The target is a MaoC family dehydratase from Skermania sp. ID1734, possibly a single domain of the protein.

Target sequence: MIGSHHRYSDYYEVGREKIREYARAVQDAHPAHHREPLVAPLTFTSSFGMLAVVEFFVAQRIKVDFERILHTEQRFVYHRPLQVGDRLYCDVYFDAYREVGPSATIVVRAEITDVAGEPVQTITASLVKATGSR

The starting binder is a nanobody: DVQLVESGGGVVQPGGSLRLSCVASGYTSSPFYMGWYRQAPGKEREKVAHIYLKKYIEYADSAKGRFTISRDESKNTVYLQMNSLRPEDTAAYYCRAGWLPGFIFYWGQGTLVTVSS

Predicted structure:
Amino acid sequence: MIGSHHRYSDYYEVGREKIREYARAVQDAHPAHHREPLVAPLTFTSSFGMLAVVEFFVAQRIKVDFERILHTEQRFVYHRPLQVGDRLYCDVYFDAYREVGPSATIVVRAEITDVAGEPVQTITASLVKATGSR
Amino acid sequence: DVQLVESGGGVVQPGGSLRLSCVASGYTSSPFYMGWYRQAPGKEREKVAHIYLKKYIEYADSAKGRFTISRDESKNTVYLQMNSLRPEDTAAYYCRAGWLPGFIFYWGQGTLVTVSS
């Protein structure tokens, strides 16, 4: 399980309207997110990365109750800025698993790349779940 | 603010059909999870069906073969087609939807389904 890998089945295209919608939703009024040239807010890719993580759990047949999981930490490494029109791909890795009493911490890493395979962002997420069978 | 609004409940005879709808609003992104739960009087709320990542569908045993969950991505709407309804399907039906990245889930207010002669 640790060291397992999954390539997300689809890609995400960075659109100018989605950048503006996201900036409004997180109440980020910085001009770079609303005026040309558009720059995405720093957490813009979180939803894409976590979609890939959910698909990873399904593909690996890891039973996770998404309704009871806690997303406790998320770290970003930014390799380059997002640009409108970027087509992003994601590879998910299972980095760590630790049980403490009735809970387990899962660490997953989403490596986001462009069409040339060049790194764009790395997102590392810590998730806590119950250790019981479900 | 996120709102989940159910519709389509009503009174129907055994063997009848109903189609429930739930529209999610308040976020600009689509929910990764949408599902249906129900709660009969005196019973605990139970899952009926869910769909996540637009394609992974699971049904409770009591729903298999009679109910179909489906989703219209363009409208953030989930449907539950309920066929061959039985008196034991009488319950309040609740929509549930979840968003990423934080795994944040919300409940609708419910729509009542009554199956009786």

The site combines a largely nonpolar helical surface (M50, L51, V54, V58) with a loop bearing F66, E67 and I69. H71 lies on a strand, and K18, E21 and Y22 form another helical patch. Both chains are numbered sequentially, without an antibody numbering scheme. All structures and effects described here come from computational prediction, not measurement. Each design is built on the current lead, initially the starting nanobody, and compared with it.

## Design 1: G102D

The binder's G102, in CDR3, only grazes target H71. Replacing it with aspartate is expected to raise affinity for the target, and this design becomes the current lead.

D102 also just brushes H71, while binder Y33 gains packing against target E67. These small changes do not clearly explain the gain, though aspartate may restrain the loop more than glycine does.

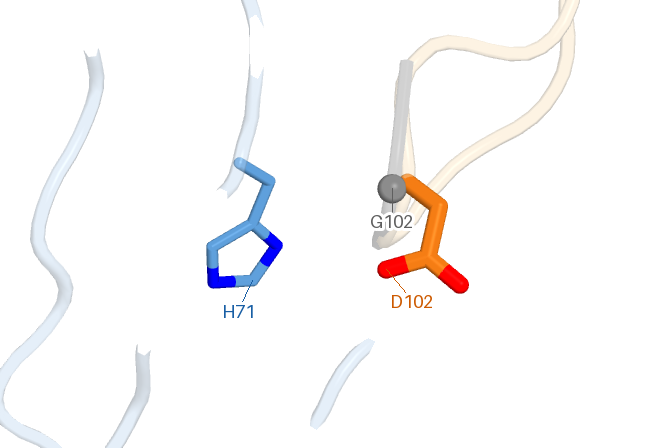
G102D beside target H71, with the old side chain gray, the new one orange and target residues blue. Only one of the repeated predictions is pictured each time, with dashes for its possible hydrogen bonds; the text counts only contacts that most of the models share.

## Design 2: L53F, P101R, F105Y

Binder L53, in CDR2, rests on target V54 and E55. In CDR3, P101 lies against S46 and M50 and makes a backbone hydrogen bond to H71, while F105 covers F66 and E67. Together the replacements make for a far worse predicted binder.

No reliable bound arrangement emerges. Arginine exchanges a compact, rigid ring for a long charged chain, which may disturb CDR3, but the three effects cannot be separated.

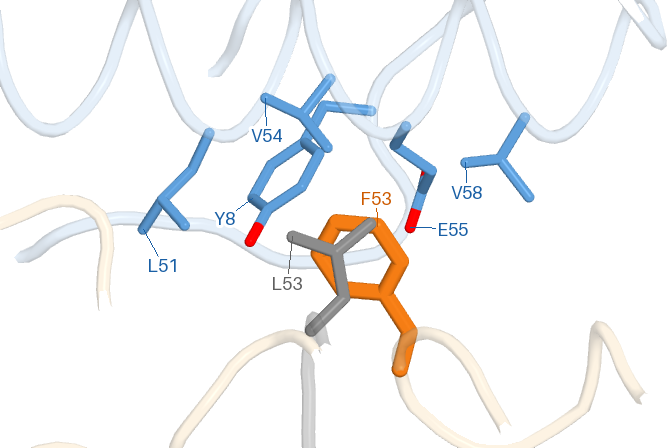
L53F with target L51, V54, E55 and V58.

## Design 3: F32V, L53R, L100Y

All three original binder residues meet target V54. F32, in CDR1, also touches F66, and L53 touches E55. L100, in CDR3, reaches M50 and L51, with its backbone hydrogen-bonded to S47. Carrying these replacements, the binder is predicted to attach much less firmly.

Its placement becomes uncertain. Shrinking one side chain, charging another and enlarging a third plausibly spoils the close nonpolar fit around V54.

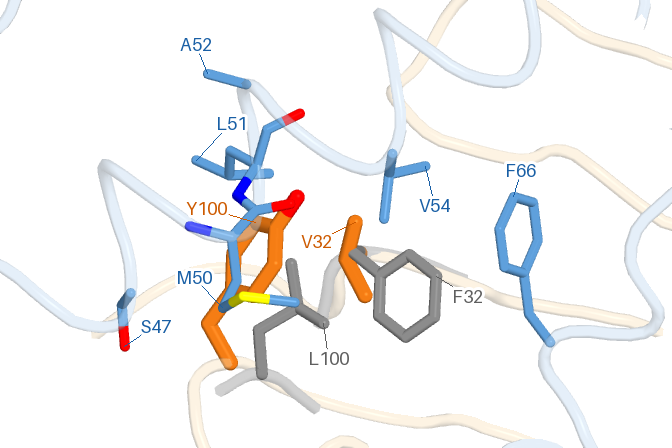
L100Y and F32V laid onto the earlier design's pose, near target M50, L51, V54 and F66.

## Design 4: F32W, Y56F, F103K

Binder F32 contacts target V54 and F66, and Y56, in CDR2, contacts V58. F103, in CDR3, nestles among M50, V54, F66 and I69. The combination is expected to lower affinity sharply.

The complex cannot be modelled with confidence. Lysine is a likely culprit because burying a charge among nonpolar groups is costly, although the bulkier tryptophan could also contribute.

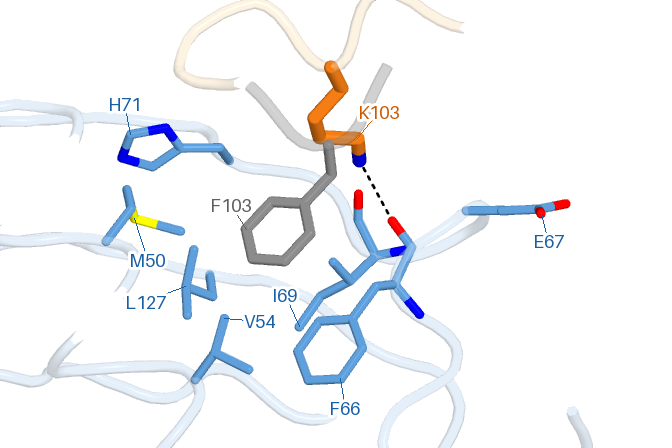
F103K among target M50, V54, F66 and I69.

## Design 5: S29F, I104L

Neither S29 in the binder's CDR1 nor I104 in its CDR3 has a lasting contact with the target. The pair of replacements makes for a better predicted binder and is carried forward.

F29 packs against target Y12, K18, Y22, F44 and S47. Neighboring binder T28 now reaches Y22, while Y33 loses its packing on E67. The new ring probably fills an aromatic niche that serine left vacant. L104 still makes no steady contact, but an indirect contribution cannot be excluded.

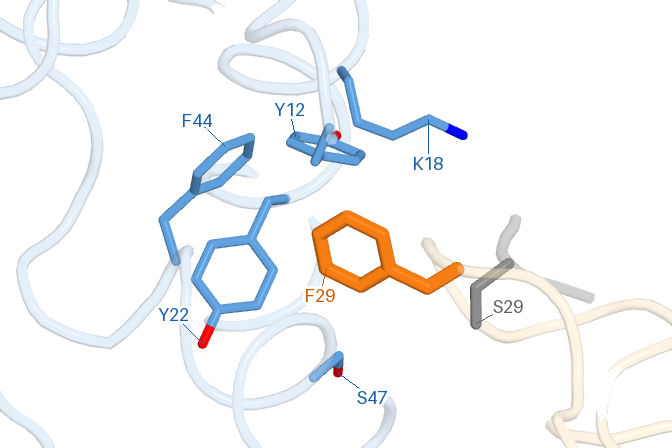
S29F with target Y12, K18, Y22, F44 and S47.

## Design 6: Y33H, Y52W, L53H

Binder Y33, in CDR1, hydrogen-bonds to target E67. In CDR2, Y52 lies on V58 and F66, and L53 in the current lead touches L51, V54 and E55. With these replacements, the binder is expected to hold the target far less firmly.

No dependable binding geometry is found. Histidine may be too short to reach E67 from position 33 and too polar for position 53, though neither idea is tested alone.

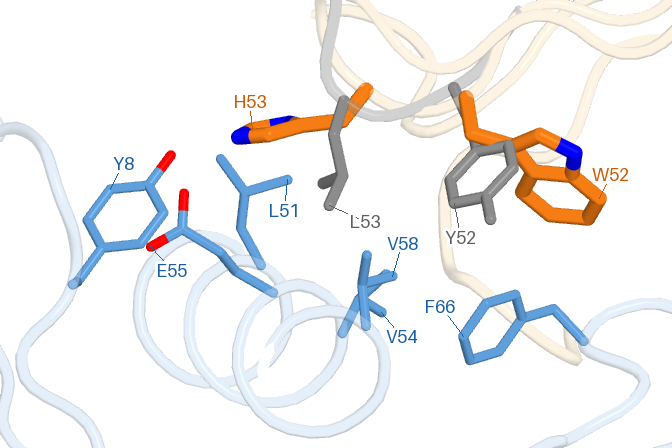
L53H and Y52W superimposed on the earlier design's pose, near target L51, V54, V58 and F66.

## Design 7: F103Y

This replacement adds a hydroxyl to the binder ring that sits among target M50, V54, F66 and I69. It is expected to lower affinity.

Y103 keeps V54, F66 and I69 and reaches H71, but loses M50. The pocket seems to suit a plain nonpolar ring, and accommodating the hydroxyl may shift the side chain.

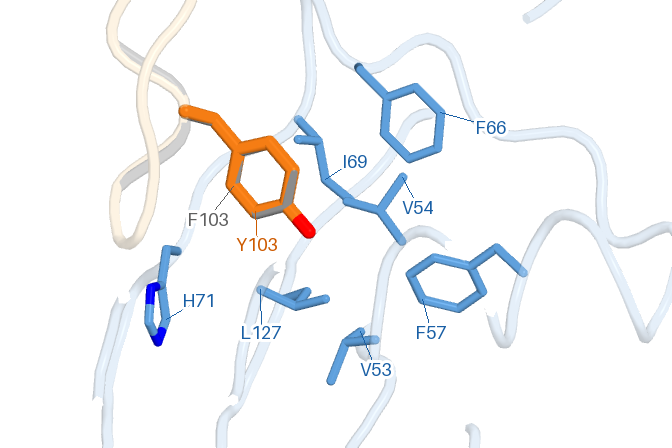
F103Y with target V54, F66, I69 and H71.

## Design 8: Y52A, P101S, F103I

Binder Y52 covers target V58 and F66. P101 touches S46, S47 and M50 and bonds to H71 through its backbone, and F103 occupies the nonpolar pocket. Replacing all three makes for a much worse binder in the prediction.

The binder has no well-defined position on the target. Removing aromatic surface while loosening CDR3 probably sacrifices both packing and loop shape.

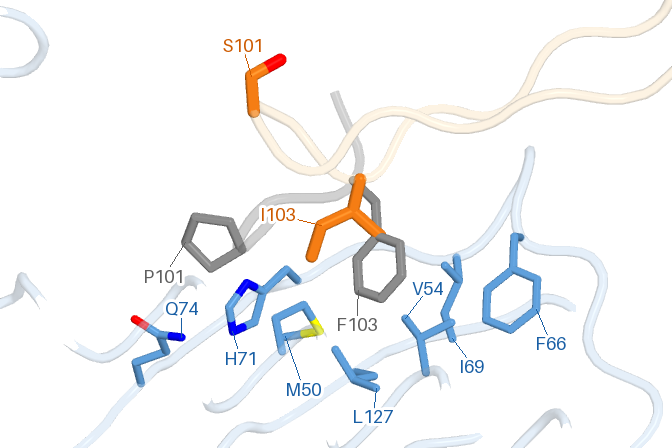
F103I and P101S near target M50, V54, F66, I69 and H71.

## Design 9: Y56F, F105H

Binder Y56 leans on target V58, and F105 on F66 and E67. Carrying both replacements, the binder is predicted to attach less firmly.

F56 preserves the V58 contact, and binder Y33 regains packing on E67. H105 keeps E67 but loses F66, which suggests that the smaller, more polar ring is the main cost.

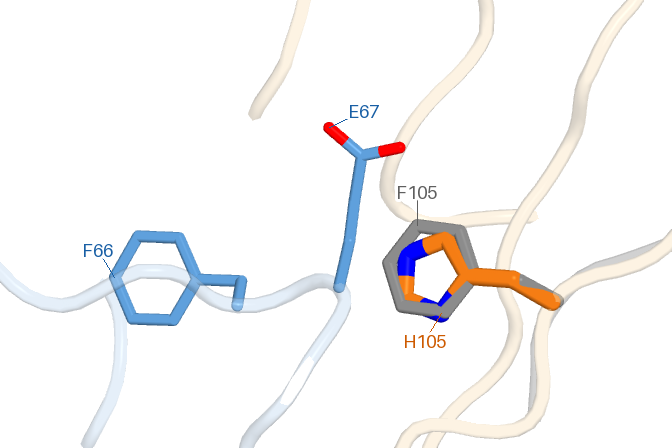
F105H beside target F66 and E67.

## Design 10: F32Y

The binder's F32 spans target V54 and F66. Tyrosine here is expected to reduce affinity.

Y32 touches V54 but no longer F66. As at position 103, a hydroxyl appears to pull or push the ring away from a nonpolar partner.

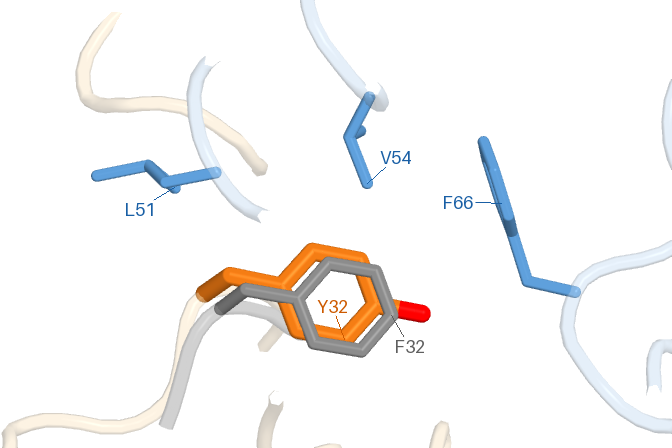
F32Y with target L51, V54 and F66.

## Design 11: F32I, Y33N, D102S

Binder F32 packs against target V54 and F66, and Y33 hydrogen-bonds to E67. In the current lead, D102 also forms a hydrogen bond, to H71. These replacements make for a far worse predicted binder.

The modelled complex is too uncertain to show new contacts. The smaller side chains may fall short of their partners, but no single one can be blamed.

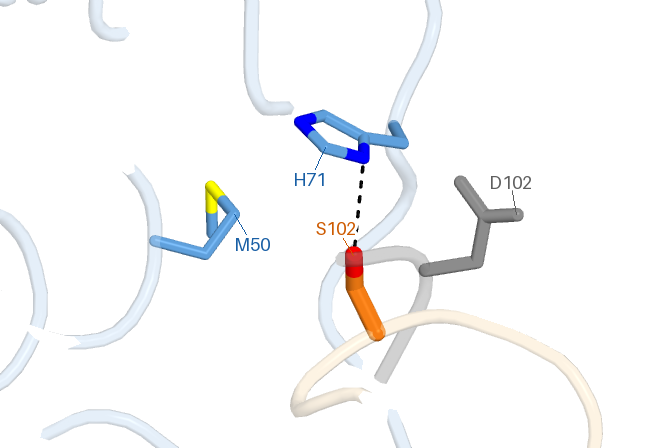
D102S near target M50 and H71.

## Design 12: L53F, R96N

Binder L53 touches target L51, V54 and E55, while R96, in CDR3, forms a salt bridge with E67. With both replaced, the binder is predicted to attach much less firmly.

F53 keeps the same partners, but N96 hardly reaches E67. Binder framework residues Y37 and K47 also lose their hydrogen bond and salt bridge to E67. Elsewhere, binder T28 leaves Y22 and Y56 gains A59. The arginine seems to support a whole polar network, although F53 may share the cost.

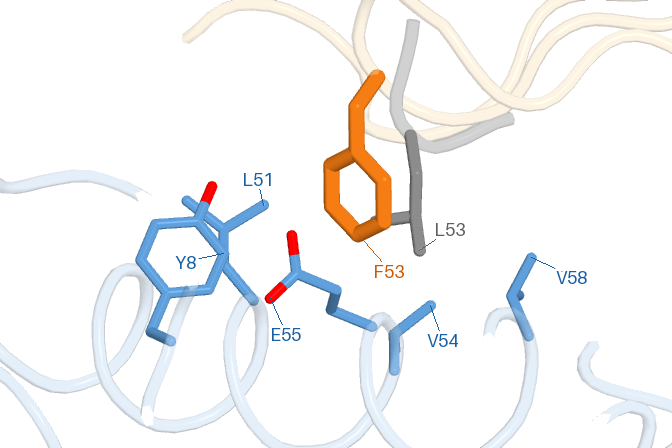
L53F with target Y8, L51, V54, E55 and V58.

## Design 13: Y52W, R96Y

Binder Y52 rests on target V58 and F66, and R96 pairs with E67. The two replacements are expected to lower affinity.

W52 retains only F66, and binder P101 loses M50. Y96 packs against E67 and hydrogen-bonds to it, yet the links from binder Y37 and K47 disappear again. A neutral hydrogen bond apparently cannot stand in for arginine, though the lost packing may matter too.

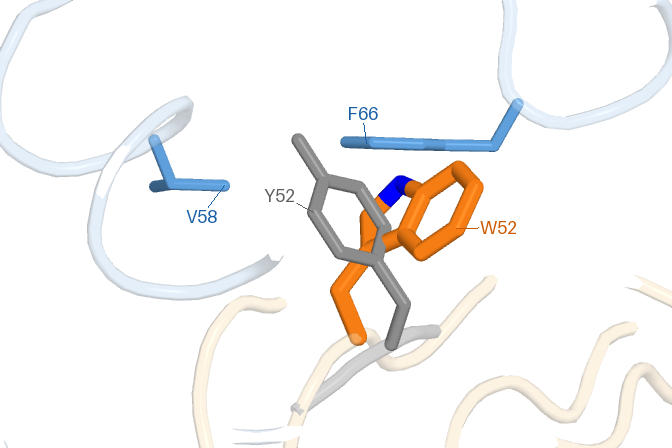
Y52W beside target V58 and F66.

## Design 14: Y27S, T28V, Y56N

In the binder's CDR1, Y27 skims target E21 and S47. T28 packs against K18, E21 and Y22, with a backbone hydrogen bond to K18. In CDR2, Y56 touches V58. The set makes for a better predicted binder and becomes the current lead.

V28 keeps all of threonine's contacts, S27 has no steady partner, and N56 only brushes V58. Binder Y33 recovers packing on E67, while F29 loses Y12. Valine may suit Y22 and the aliphatic part of K18, but the contacts do not settle where the gain arises.

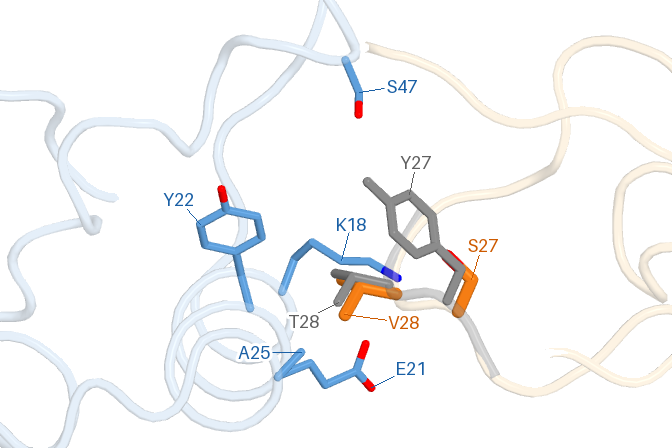
T28V and Y27S near target K18, E21, Y22 and S47.

## Design 15: L53F

The binder's L53, lying on target L51, V54 and E55, is now replaced on its own. The binder is predicted to attach less firmly.

F53 touches the same residues, and binder K54 gains a hydrogen bond to target S9 and a salt bridge with E55. However, binder Y52 loses V58. The larger ring may displace CDR2 enough to outweigh the new polar contacts.

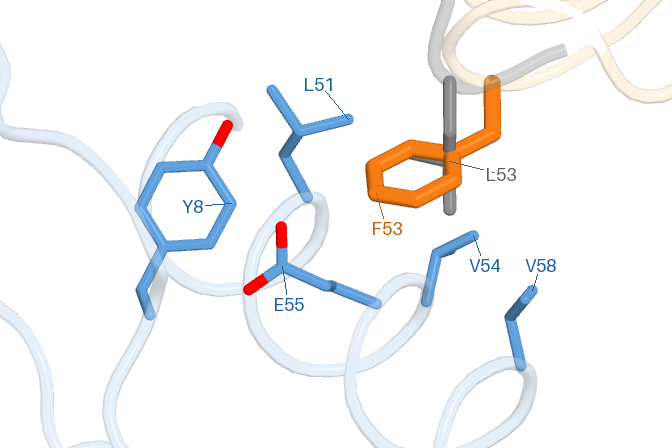
L53F amid target L51, V54, E55 and V58.

## What the target favors

The best overall is design 14, which carries Y27S, T28V, S29F, Y56N, G102D and I104L. It has a confidently modelled interface and is predicted to bind far better than the starting nanobody.

Final sequence: DVQLVESGGGVVQPGGSLRLSCVASGSVFSPFYMGWYRQAPGKEREKVAHIYLKKNIEYADSAKGRFTISRDESKNTVYLQMNSLRPEDTAAYYCRAGWLPDFLFYWGQGTLVTVSS

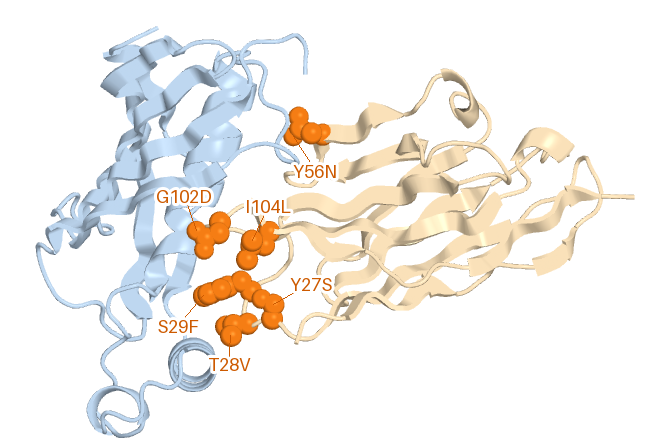
The final complex, with the target pale blue, the binder pale orange and side chains that differ from the start shown as orange spheres.

The predictions favor a closely fitted nonpolar core over target M50, L51, V54 and F66, supplied by binder F32, L53, L100, P101 and F103 and flanked by the aromatic Y52 and F105. Single replacements argue against hydroxyls at 32 and 103 and against phenylalanine at 53. Evidence for the other core positions comes only from combined changes.

Target E67 favors positive charges and hydrogen-bond donors, provided by binder R96, K47, Y33 and Y37, and designs that remove the arginine lose much of this network. Target H71 is met by the backbone of P101 and by D102. Around target K18, Y22 and F44, the favored designs place an aromatic ring at binder position 29 and a small branched residue at 28, while positions 27 and 56 can be small and polar. The predictions favor adding contacts at this unfilled edge, and disfavor adding polarity to the core, reshaping its packing or neutralizing the partners of E67.